# Fitting a nanobody to a replication-relaxation protein

The site on this target, a replication-relaxation protein from Bacillales (possibly a single domain of it), posed a problem of mixed chemistry. Aromatic and aliphatic side chains lay close to charged and polar ones, so a binder had to cover a greasy surface while finding partners for the charges around it.

Target sequence: MRSKISRMERQEQILLSLERFNFLTRSHIQRLHRLGGDRNAQKVLRQMEAYLHSFREGYDTVYYLNKSGREMIGAKKQVKRTLQTTHNLMRVDFFFHMGCPPHWFNERKVEIGGKVCVIPDALFFKDKQYNFLEVDNRQTMAENKAKVHKYRKMFESGVFQNDKNFGYFPTLHIVTVNKSRMKRFREICDGLPFQVYLIDEIK

Starting nanobody: EVQLVESGGGLVQAGGSLRLFCAASGFTISSYEMAWLRQAPGKRREWVALILGNVIIDYADSVKDRFTISRDNAKNTVSLQMNSLKPEDTAIYFCARIDPSGNVLWGQGTQVTVSS

The two are predicted to dock like this:
């Protein structure tokens, strides 16, 4: 059911979601904000073009905030199109794959003894537990192995298992780009609570 | 009754320190994510700090290394130690409880004013 909100209110909500996720496609914005069909979503985004940068990626358009968009909502962080754009979009695709869980936080720091141990691409609550997400687009497998090693050290320390807010080690969800990497992740994550996904199967 | 009550706000000179407290009643804070947010006049409410368990602690970039969130489970309180305060930190500070479904319980807020 679509809520009845003003044009200005809807535009602000779209801008806030772009601040939250850095980049969203038209399809993402259409689904997240219930903009009906493709023509209406395109119309809404054209009415907002003064607030947005955009570029084509395949059959879809990717949006992010320009200076005016940031000023409209008081956002401080400037986002630029970089090699990390695809990584950000893969994270959004997984967010949708999980059903848009309301308790989802991008890049939440995990600290032990006052030191940052990992910064998961997301921390989220689903299926009665907290979960970690790591997105792999262009990282070397050596870099991926080193990152999984940090999770393994936390698992072996028992820091989550012994914490009253947890009592378990959060499942490590890994999104990757091909079956060869998927097989490698299954090998390096052996013994952890984990799941591995192909981006092409969850889009 | 389930509620959060903030205290410890006040007027402080730039460069000074202040400690805020959030007392919870009707529930146990150790079972929830707890957070501090703030709202300056004419601005939207913005996230400042959060704590979940002993391992998920995070801060907004604007307060990193200056503010410390902590929890006292015996007293059922969350606190925010604010050091090296700047006039830009002037705001009403709110304590929040966030449940796993994303529902938020807010306190009434406490005013912090930092003078030059």
């Amino acid at each position: 059911m679509r809520s009845k909100i003003s044009r200005m209110e809807r535009q602000e909500q779209i801008l806030l979601s772009l601040e939250r996720f850095n980049f969203l496609t038209r399809s993402h914005i259409q689904r997240l904000h219930r903009l009906g069909g493709d023509r209406n979503a395109q119309k809404v985004l054209r009415q907002m073009e003064a607030y947005l940068h955009s570029f084509r990626e395949g059959y879809d358009t990717v949006y992010y905030l320009n200076k005016s968009g940031r000023e409209m909502i008081g956002a401080k962080k400037q986002v630029k199109r970089t090699l990390q754009t695809t990584h950000n979009l893969m994270r959004v695709d997984f967010f949708f794959h999980m059903g848009c869980p309301p308790h989802w936080f991008n890049e939440r720091k995990v600290e032990i003894g006052g030191k940052v141990c990992v910064i998961p691409d997301a921390l989220f609550f689903k299926d009665k537990q907290y979960n970690f997400l790591e997105v792999d687009n262009r990282q070397t497998m050596a870099e991926n192995k080193a990152k999984v090693h940090k999770y393994r050290k936390m698992f072996e320390s028992g820091v989550f298992q012994n914490d009253k807010n947890f009592g378990y080690f959060p499942t490590l969800h890994i999104v990757t780009v091909n079956k060869s990497r998927m097989k490698r992740f299954r090998e390096i994550c052996d013994g952890l609570p984990f799941q591995v996904y192909l981006i092409d199967e969850i889009k | 009754e389930v509620q959060l009550v903030e205290s410890g706000g006040g007027l402080v000179q730039a460069g000074g320190s202040l400690r805020l407290f959030c007392a919870a009643s009707g529930f146990t804070i150790s079972s929830y994510e707890m957070a501090w947010l703030r709202q300056a006049p004419g601005k939207r409410r913005e996230w400042v700090a959060l704590i979940l368990g002993n391992v998920i602690i995070d801060y907004a970039d604007s307060v990193k290394d200056r503010f410390t969130i902590s929890r006292d489970n015996a007293k059922n309180t969350v606190s925010l130690q604010m050091n090296s305060l700047k006039p830009e930190d002037t705001a009403i500070y709110f304590c929040a409880r966030i449940d796993p479904s994303g529902n938020v319980l807010w306190g009434q807020g406490t005013q912090v004013t930092v003078s030059s």

Residues are numbered sequentially along each chain, not by an antibody numbering scheme. All structures and outcomes here were computed, and none was measured at the bench.

In the starting model, the binder's CDR2 lay across the target's hydrophobic residues, with CDR1 and CDR3 alongside. From the binder's framework, R44 and E46 formed salt bridges with the target's E19 and K76, respectively. Each design below changed the incumbent, the best binder up to that point, and was compared with it.

## Design 1: L50D/D58E

For L50D/D58E, the prediction was weaker binding. In the binder's CDR2, L50 had packed against the target's R108, while D58 touched both R108 and K109 and held K109 through a salt bridge and a hydrogen bond to its backbone. Acidic side chains might seem natural partners for these basic residues, but the variant could not be placed reliably on the target. Lost nonpolar contact at 50 or excess length at 58 could have been responsible. The starting binder remained the incumbent.

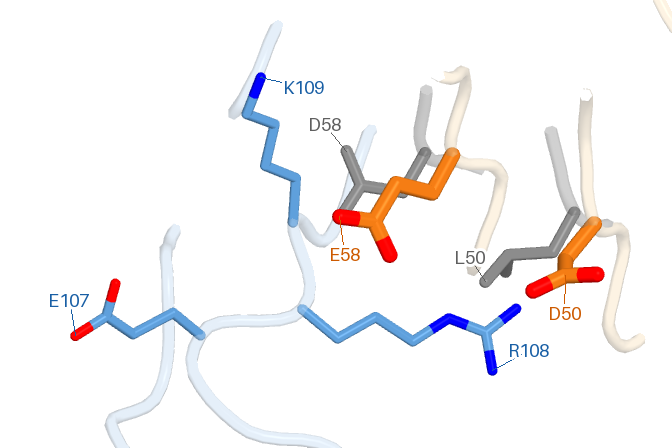
L50D/D58E near the target's R108 and K109, with old side chains in gray, new ones in orange and target residues in blue. Only one of the repeated predictions is pictured each time, with dashes for its possible hydrogen bonds; the text goes by what most predictions agree on, which may be fewer bonds.

## Design 2: L52R

The L52R variant was predicted to be a much weaker binder than the incumbent. L52, in CDR2, had nestled against the target's Y130, N165 and F166, and with arginine there, no dependable complex emerged. A long, charged side chain probably could not reproduce leucine's fit against the aromatic rings. Leucine was kept.

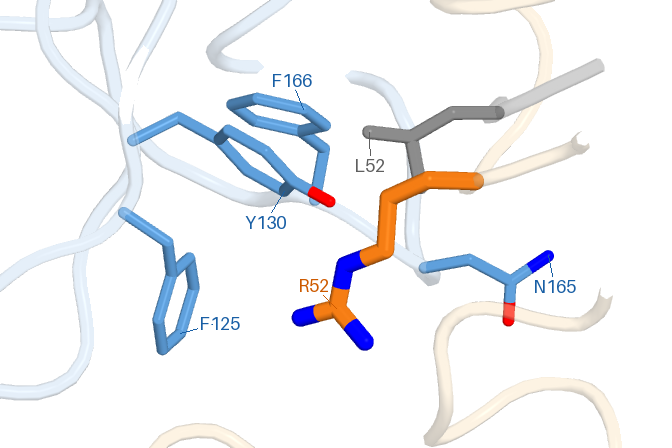
L52R with the target's Y130, N165 and F166.

## Design 3: E33D

With E33D in place, the binder plausibly bound less well, according to the prediction. E33, in CDR1, had formed a hydrogen bond with the target's H103 and a salt bridge with its R108. The variant's position on the target was uncertain. Aspartate retains the charge but is one methylene shorter, which suggested that reach mattered here. Glutamate stayed.

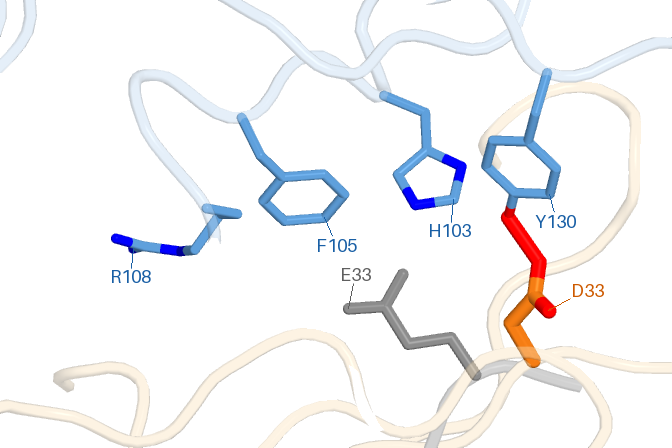
E33D with the target's H103 and R108.

## Design 4: Y59F

With Y59F, the binder was expected to bind about as tightly as before. Both tyrosine and phenylalanine at this CDR2 position only grazed the target's K109, so removing the hydroxyl apparently cost nothing. The incumbent stood.

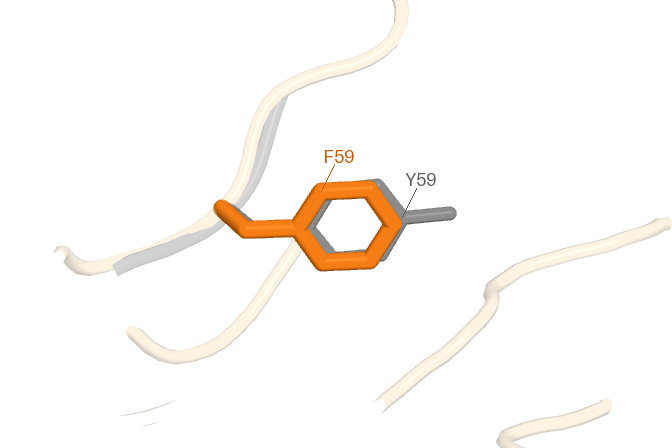
Y59F, with no target residue near enough to be drawn.

## Design 5: V55R

In this binder, V55R sharply reduced predicted binding. V55, in CDR2, had shared a backbone-to-backbone hydrogen bond with the target's E111 while its side chain rested on V159 and F160. The arginine variant found no convincing pose. Despite the acidic E111 nearby, the side chain here faced a nonpolar surface, which likely suited compact valine better than a large, charged group. The change was dropped.

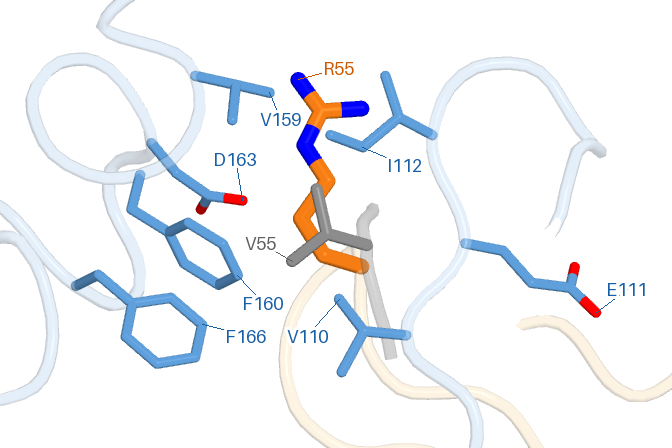
V55R with the target's E111, V159 and F160.

## Design 6: S30G

In the S30G variant, predicted recognition of the target was essentially intact. S30, in CDR1, had hydrogen-bonded to the target's N165 through its backbone, and glycine did the same, since such a bond needs no side chain. The binder's L52 and G53 lost their contacts with N165 without evident cost. Serine was retained.

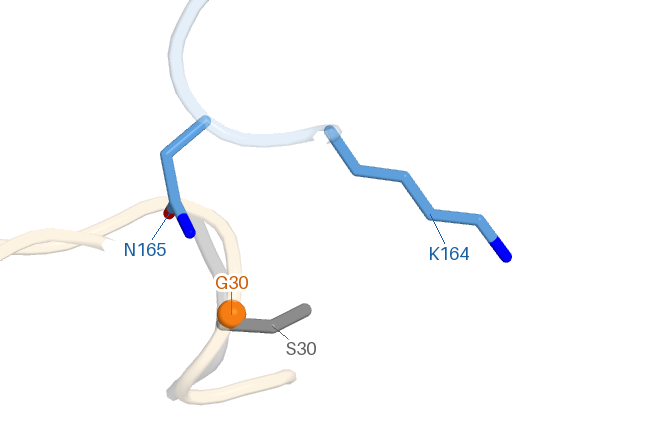
S30G beside the target's K164 and N165.

## Design 7: I56V/D58E

For I56V/D58E, the prediction was far weaker binding. I56 had sat at the heart of the CDR2 interface, against the target's R108, V110, L123, F160 and F166, while D58 held the target's K109. No reliable arrangement was found once the first was shortened and the second lengthened. D58E had now appeared in two losing pairs, which cast suspicion on it, although neither pair isolated it. Both changes were discarded.

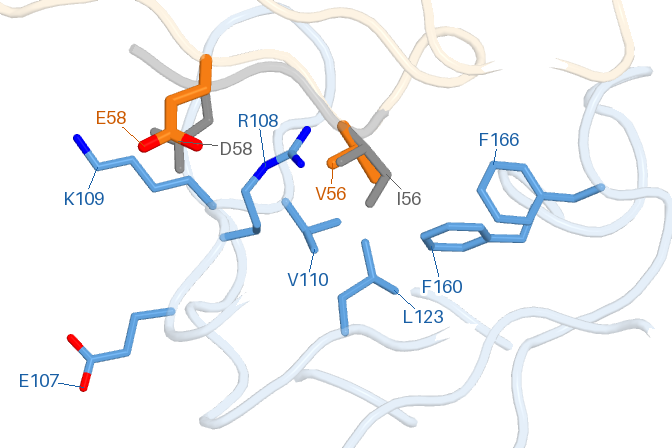
I56V/D58E with the target's R108, K109, V110, L123, F160 and F166.

## Design 8: P100V

The P100V variant was predicted to be a stronger binder than the incumbent. At this CDR3 position, proline and valine both packed against the target's F125, so the contacts alone did not explain the gain. Valine keeps a nonpolar surface for the aromatic ring while removing proline's constraint on the backbone, which may have let the loop settle more comfortably. This design became the incumbent.

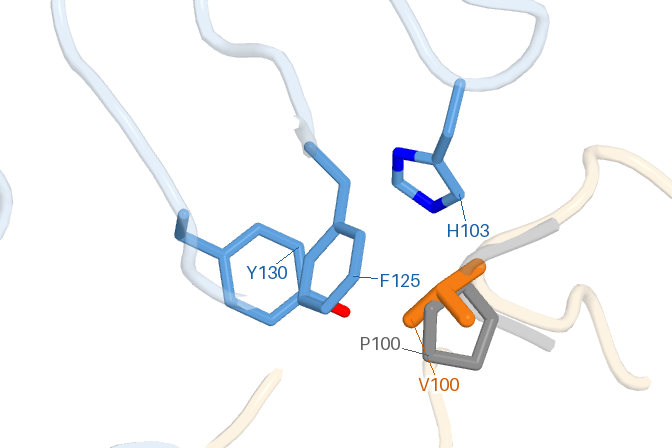
P100V with the target's H103, F125 and Y130.

## Design 9: L52V/V55Y

With L52V/V55Y in place, the binder was modelled as binding far less well. In the incumbent's CDR2, L52 lay against the target's Y130, N165 and F166, and V55 against its V159, F160 and F166. The variant had no trustworthy pose. Valine at 52 may have left a gap, or tyrosine at 55 may have been too bulky; hydrophobic character alone was evidently insufficient. Neither change was kept.

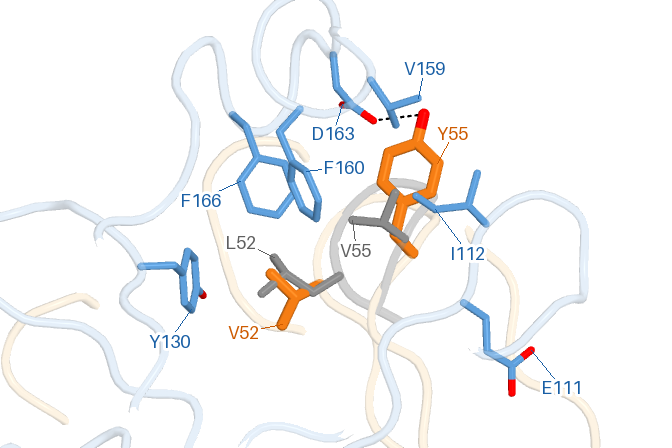
L52V/V55Y with the target's Y130, V159, F160 and F166.

## Design 10: S30N/L52V

With S30N/L52V, the binder was expected to bind much less tightly. In this incumbent, S30 hydrogen-bonded to the target's K164 as well as N165, and L52 still rested on the target's Y130 and F166. The new complex could not be modelled with confidence. Position 30 had tolerated glycine, whereas every design replacing L52 had fared very badly, so the shortened side chain at 52 was the likelier cause. Asparagine was not cleared, however, and the pair was set aside.

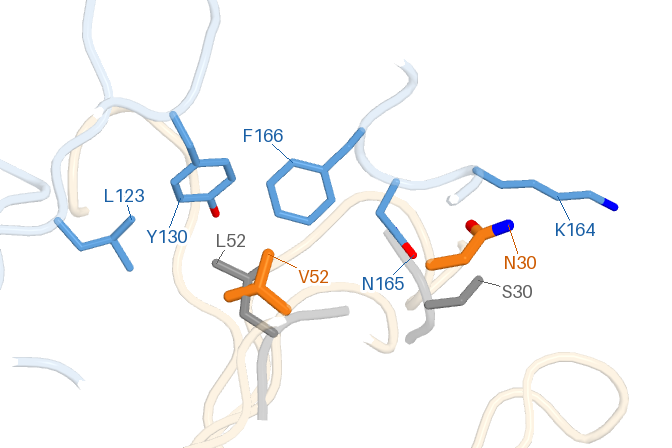
S30N/L52V with the target's Y130, K164, N165 and F166.

## Design 11: I56W/V100L

In this binder, I56W/V100L greatly reduced predicted binding. I56 had fitted among the target's R108, L123, F160 and F166, and V100 had rested on its F125. Enlarging both left the binder without a well-defined pose. Tryptophan may have overfilled the space around 56, though leucine at 100 could also have contributed. The incumbent was unchanged.

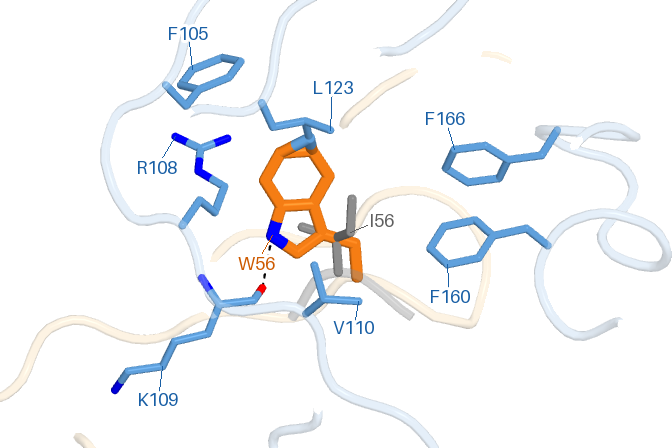
I56W among the target's R108, L123, F160 and F166.

## Design 12: L50Y/Y59R

In the L50Y/Y59R variant, predicted recognition of the target was better. Tyrosine at 50 packed against the target's R108, as leucine had, and an aromatic ring offers a broad face to an arginine side chain. At 59, a tyrosine that had scarcely reached the target's K109 gave way to an arginine that formed a salt bridge with its E111. Both CDR2 changes made chemical sense, but their contributions could not be separated. They were carried forward with P100V in the new incumbent.

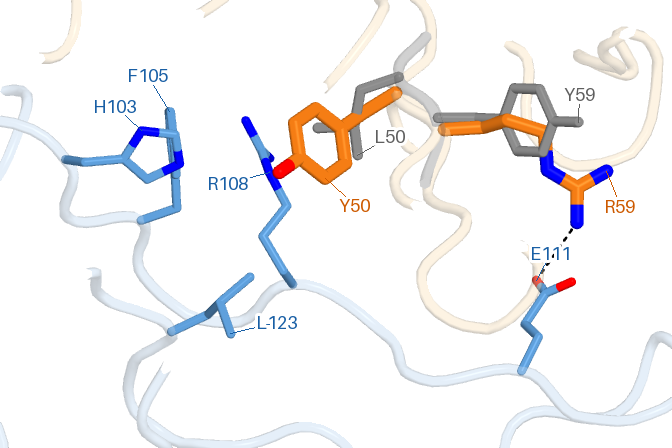
L50Y/Y59R with the target's R108 and E111.

## Design 13: T28D

For T28D, the prediction was no real difference in binding. Neither threonine nor aspartate at this CDR1 position made lasting contact with the target, so the added charge apparently had no partner. It was not adopted.

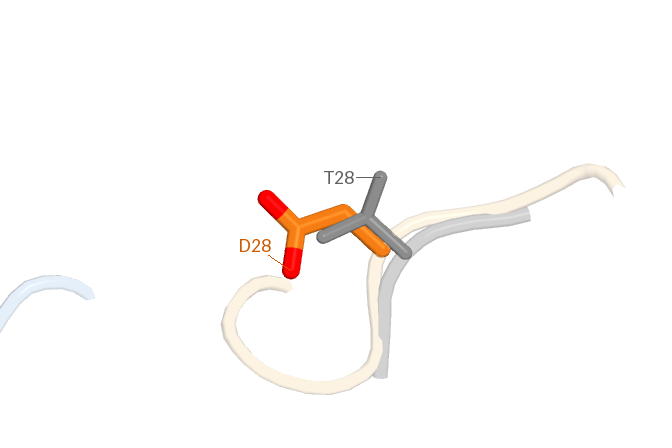
T28D, with no target residue within drawing range.

## Design 14: S101W

The S101W variant was much like the incumbent in predicted binding. Serine at this CDR3 position only brushed the target's P102, and the far larger tryptophan did no more. Elsewhere, the binder's R71 gained a hydrogen bond to the target's N165, with no apparent benefit. Serine stayed.

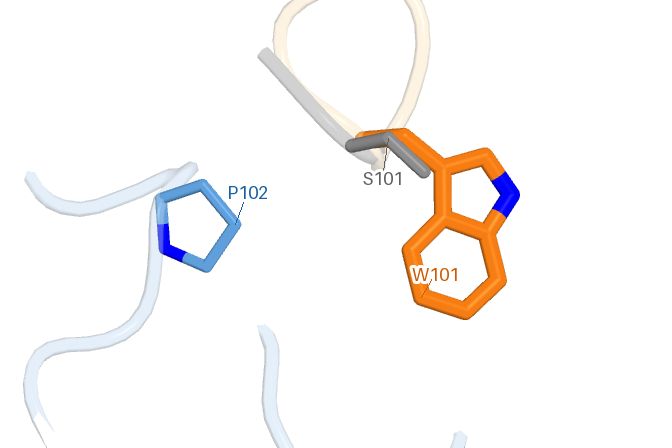
S101W near the target's P102.

## Design 15: I56N

With I56N in place, the binder was computed to bind far less well. Isoleucine had packed against the target's V110, L123, F160 and F166, whereas asparagine left that cluster and lay against the target's R108. New contacts from the binder's Y50 to the target's F105, and from its V55 to the target's I112, did not compensate. Because this change stood alone, it gave good evidence that a polar amide was unwelcome in this hydrophobic setting. It was rejected.

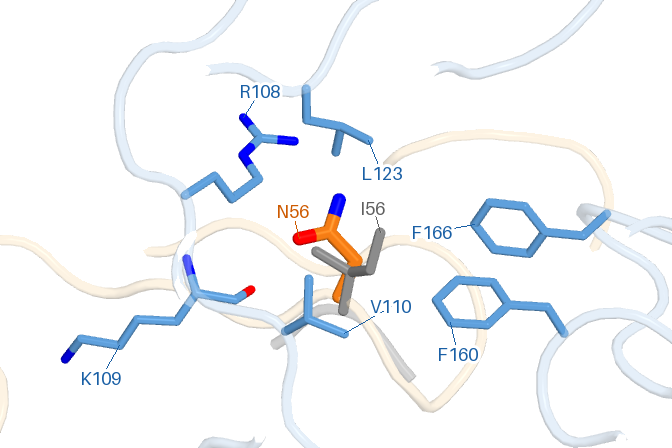
I56N with the target's R108, V110, L123, F160 and F166.

## Design 16: Y32I

With Y32I, the binder was expected to bind about as tightly as the incumbent. This CDR1 tyrosine had made only glancing contact with the target's N165, and isoleucine made no consistent contact at all. The binder's V55 traded the target's F166 for D163. Position 32 seemed peripheral, and tyrosine remained.

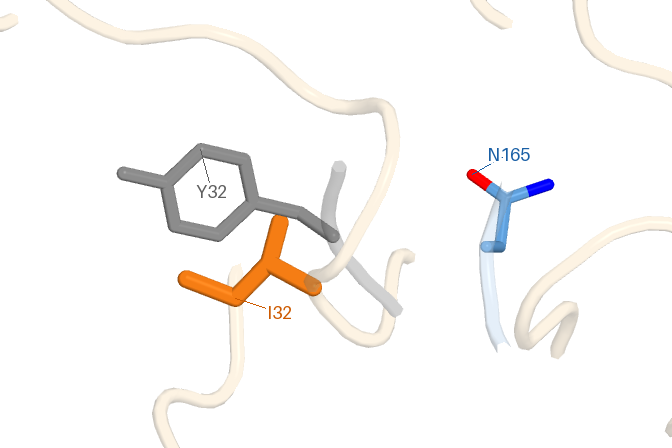
Y32I near the target's N165.

## Design 17: G102N

In this binder, G102N boosted predicted binding. The CDR3 glycine had only skimmed the target's P102 and H103, while asparagine packed against that proline. Adding a modest side chain probably filled space at the edge of the interface, where an amide could stay partly in water. The binder's D58 lost its hydrogen bond to the backbone of the target's K109 but kept the salt bridge. This design became the incumbent.

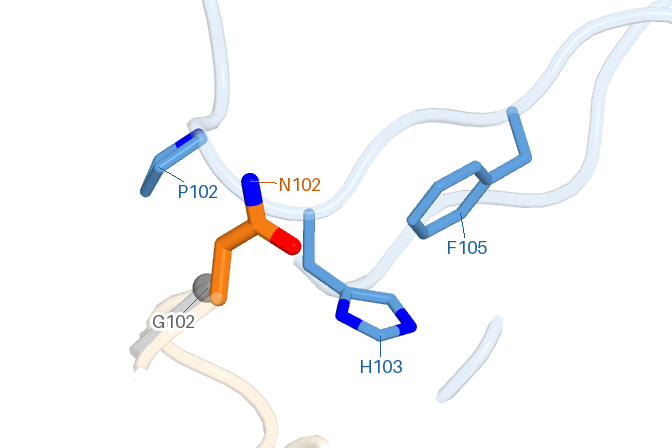
The binder's G102N with the target's P102, H103 and F105.

## Design 18: I56V/V104I

In the I56V/V104I variant, predicted recognition of the target was about the same. Position 104, in CDR3, had no persistent target contact with either side chain. At 56, valine gave up isoleucine's packing against the target's V110, L123, F160 and F166 and touched its R108 instead.

Asparagine had shifted similarly at great cost, so the contacts did not explain this tolerance. Perhaps staying nonpolar mattered more than filling the space completely. The result also added to the suspicion of D58E in design 7, although the incumbent had changed since then. Neither change was adopted.

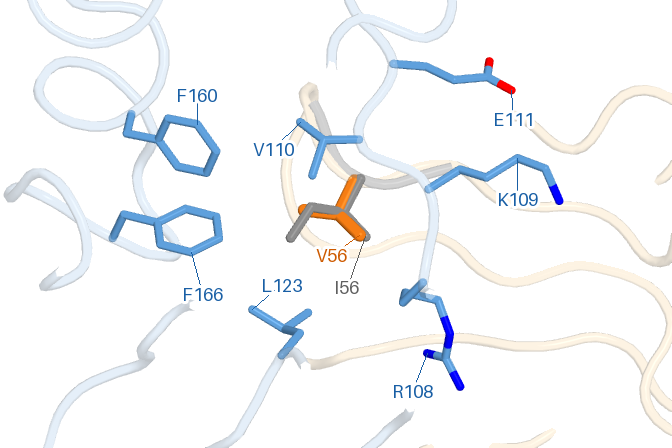
I56V with the target's R108, V110, L123, F160 and F166.

## The best design

The best binder overall was design 17, which carried L50Y/Y59R/P100V/G102N. It was predicted to bind far better than the starting nanobody, and its interface was modelled with confidence.

Final sequence: EVQLVESGGGLVQAGGSLRLFCAASGFTISSYEMAWLRQAPGKRREWVAYILGNVIIDRADSVKDRFTISRDNAKNTVSLQMNSLKPEDTAIYFCARIDVSNNVLWGQGTQVTVSS

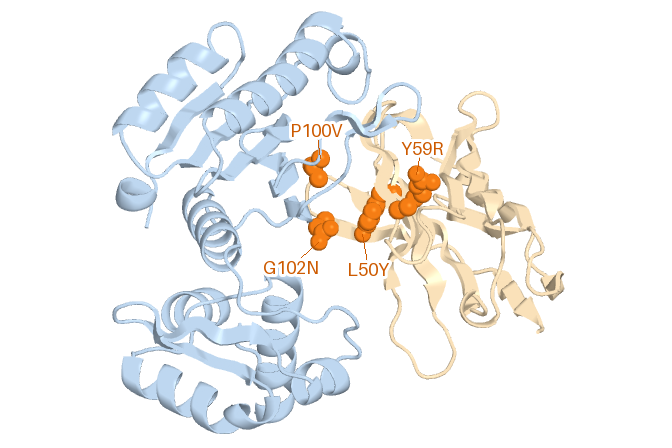
The final complex, with the target in pale blue, the binder in pale orange and the side chains that differ from the start as orange spheres.

## What this target wants from a binder

The predictions favored a closely fitted, nonpolar CDR2 core: leucine at 52 against the target's Y130 and F166, valine at 55 against its V159 and F160, and isoleucine at 56 among its V110, L123, F160 and F166. Valine at 56 was tolerated in one setting.

Around that core, they favored charges with suitable reach, namely the binder's E33 for the target's R108 and its D58 for the target's K109. Tyrosine at 50 and arginine at 59, facing the target's R108 and E111, were favored as a pair. In CDR3, the preferences were valine at 100 against the target's F125 and asparagine at 102 against its P102. The framework salt bridges from R44 and E46 were present in the final model but were never tested.

The predictions argued against arginine at 52 or 55, asparagine at 56 and a shorter acid at 33. Less certainly, because these came only in pairs, they argued against valine at 52, large aromatics at 55 or 56, aspartate at 50 and glutamate at 58. The changes tried at the peripheral positions 28, 32 and 101 made little predicted difference.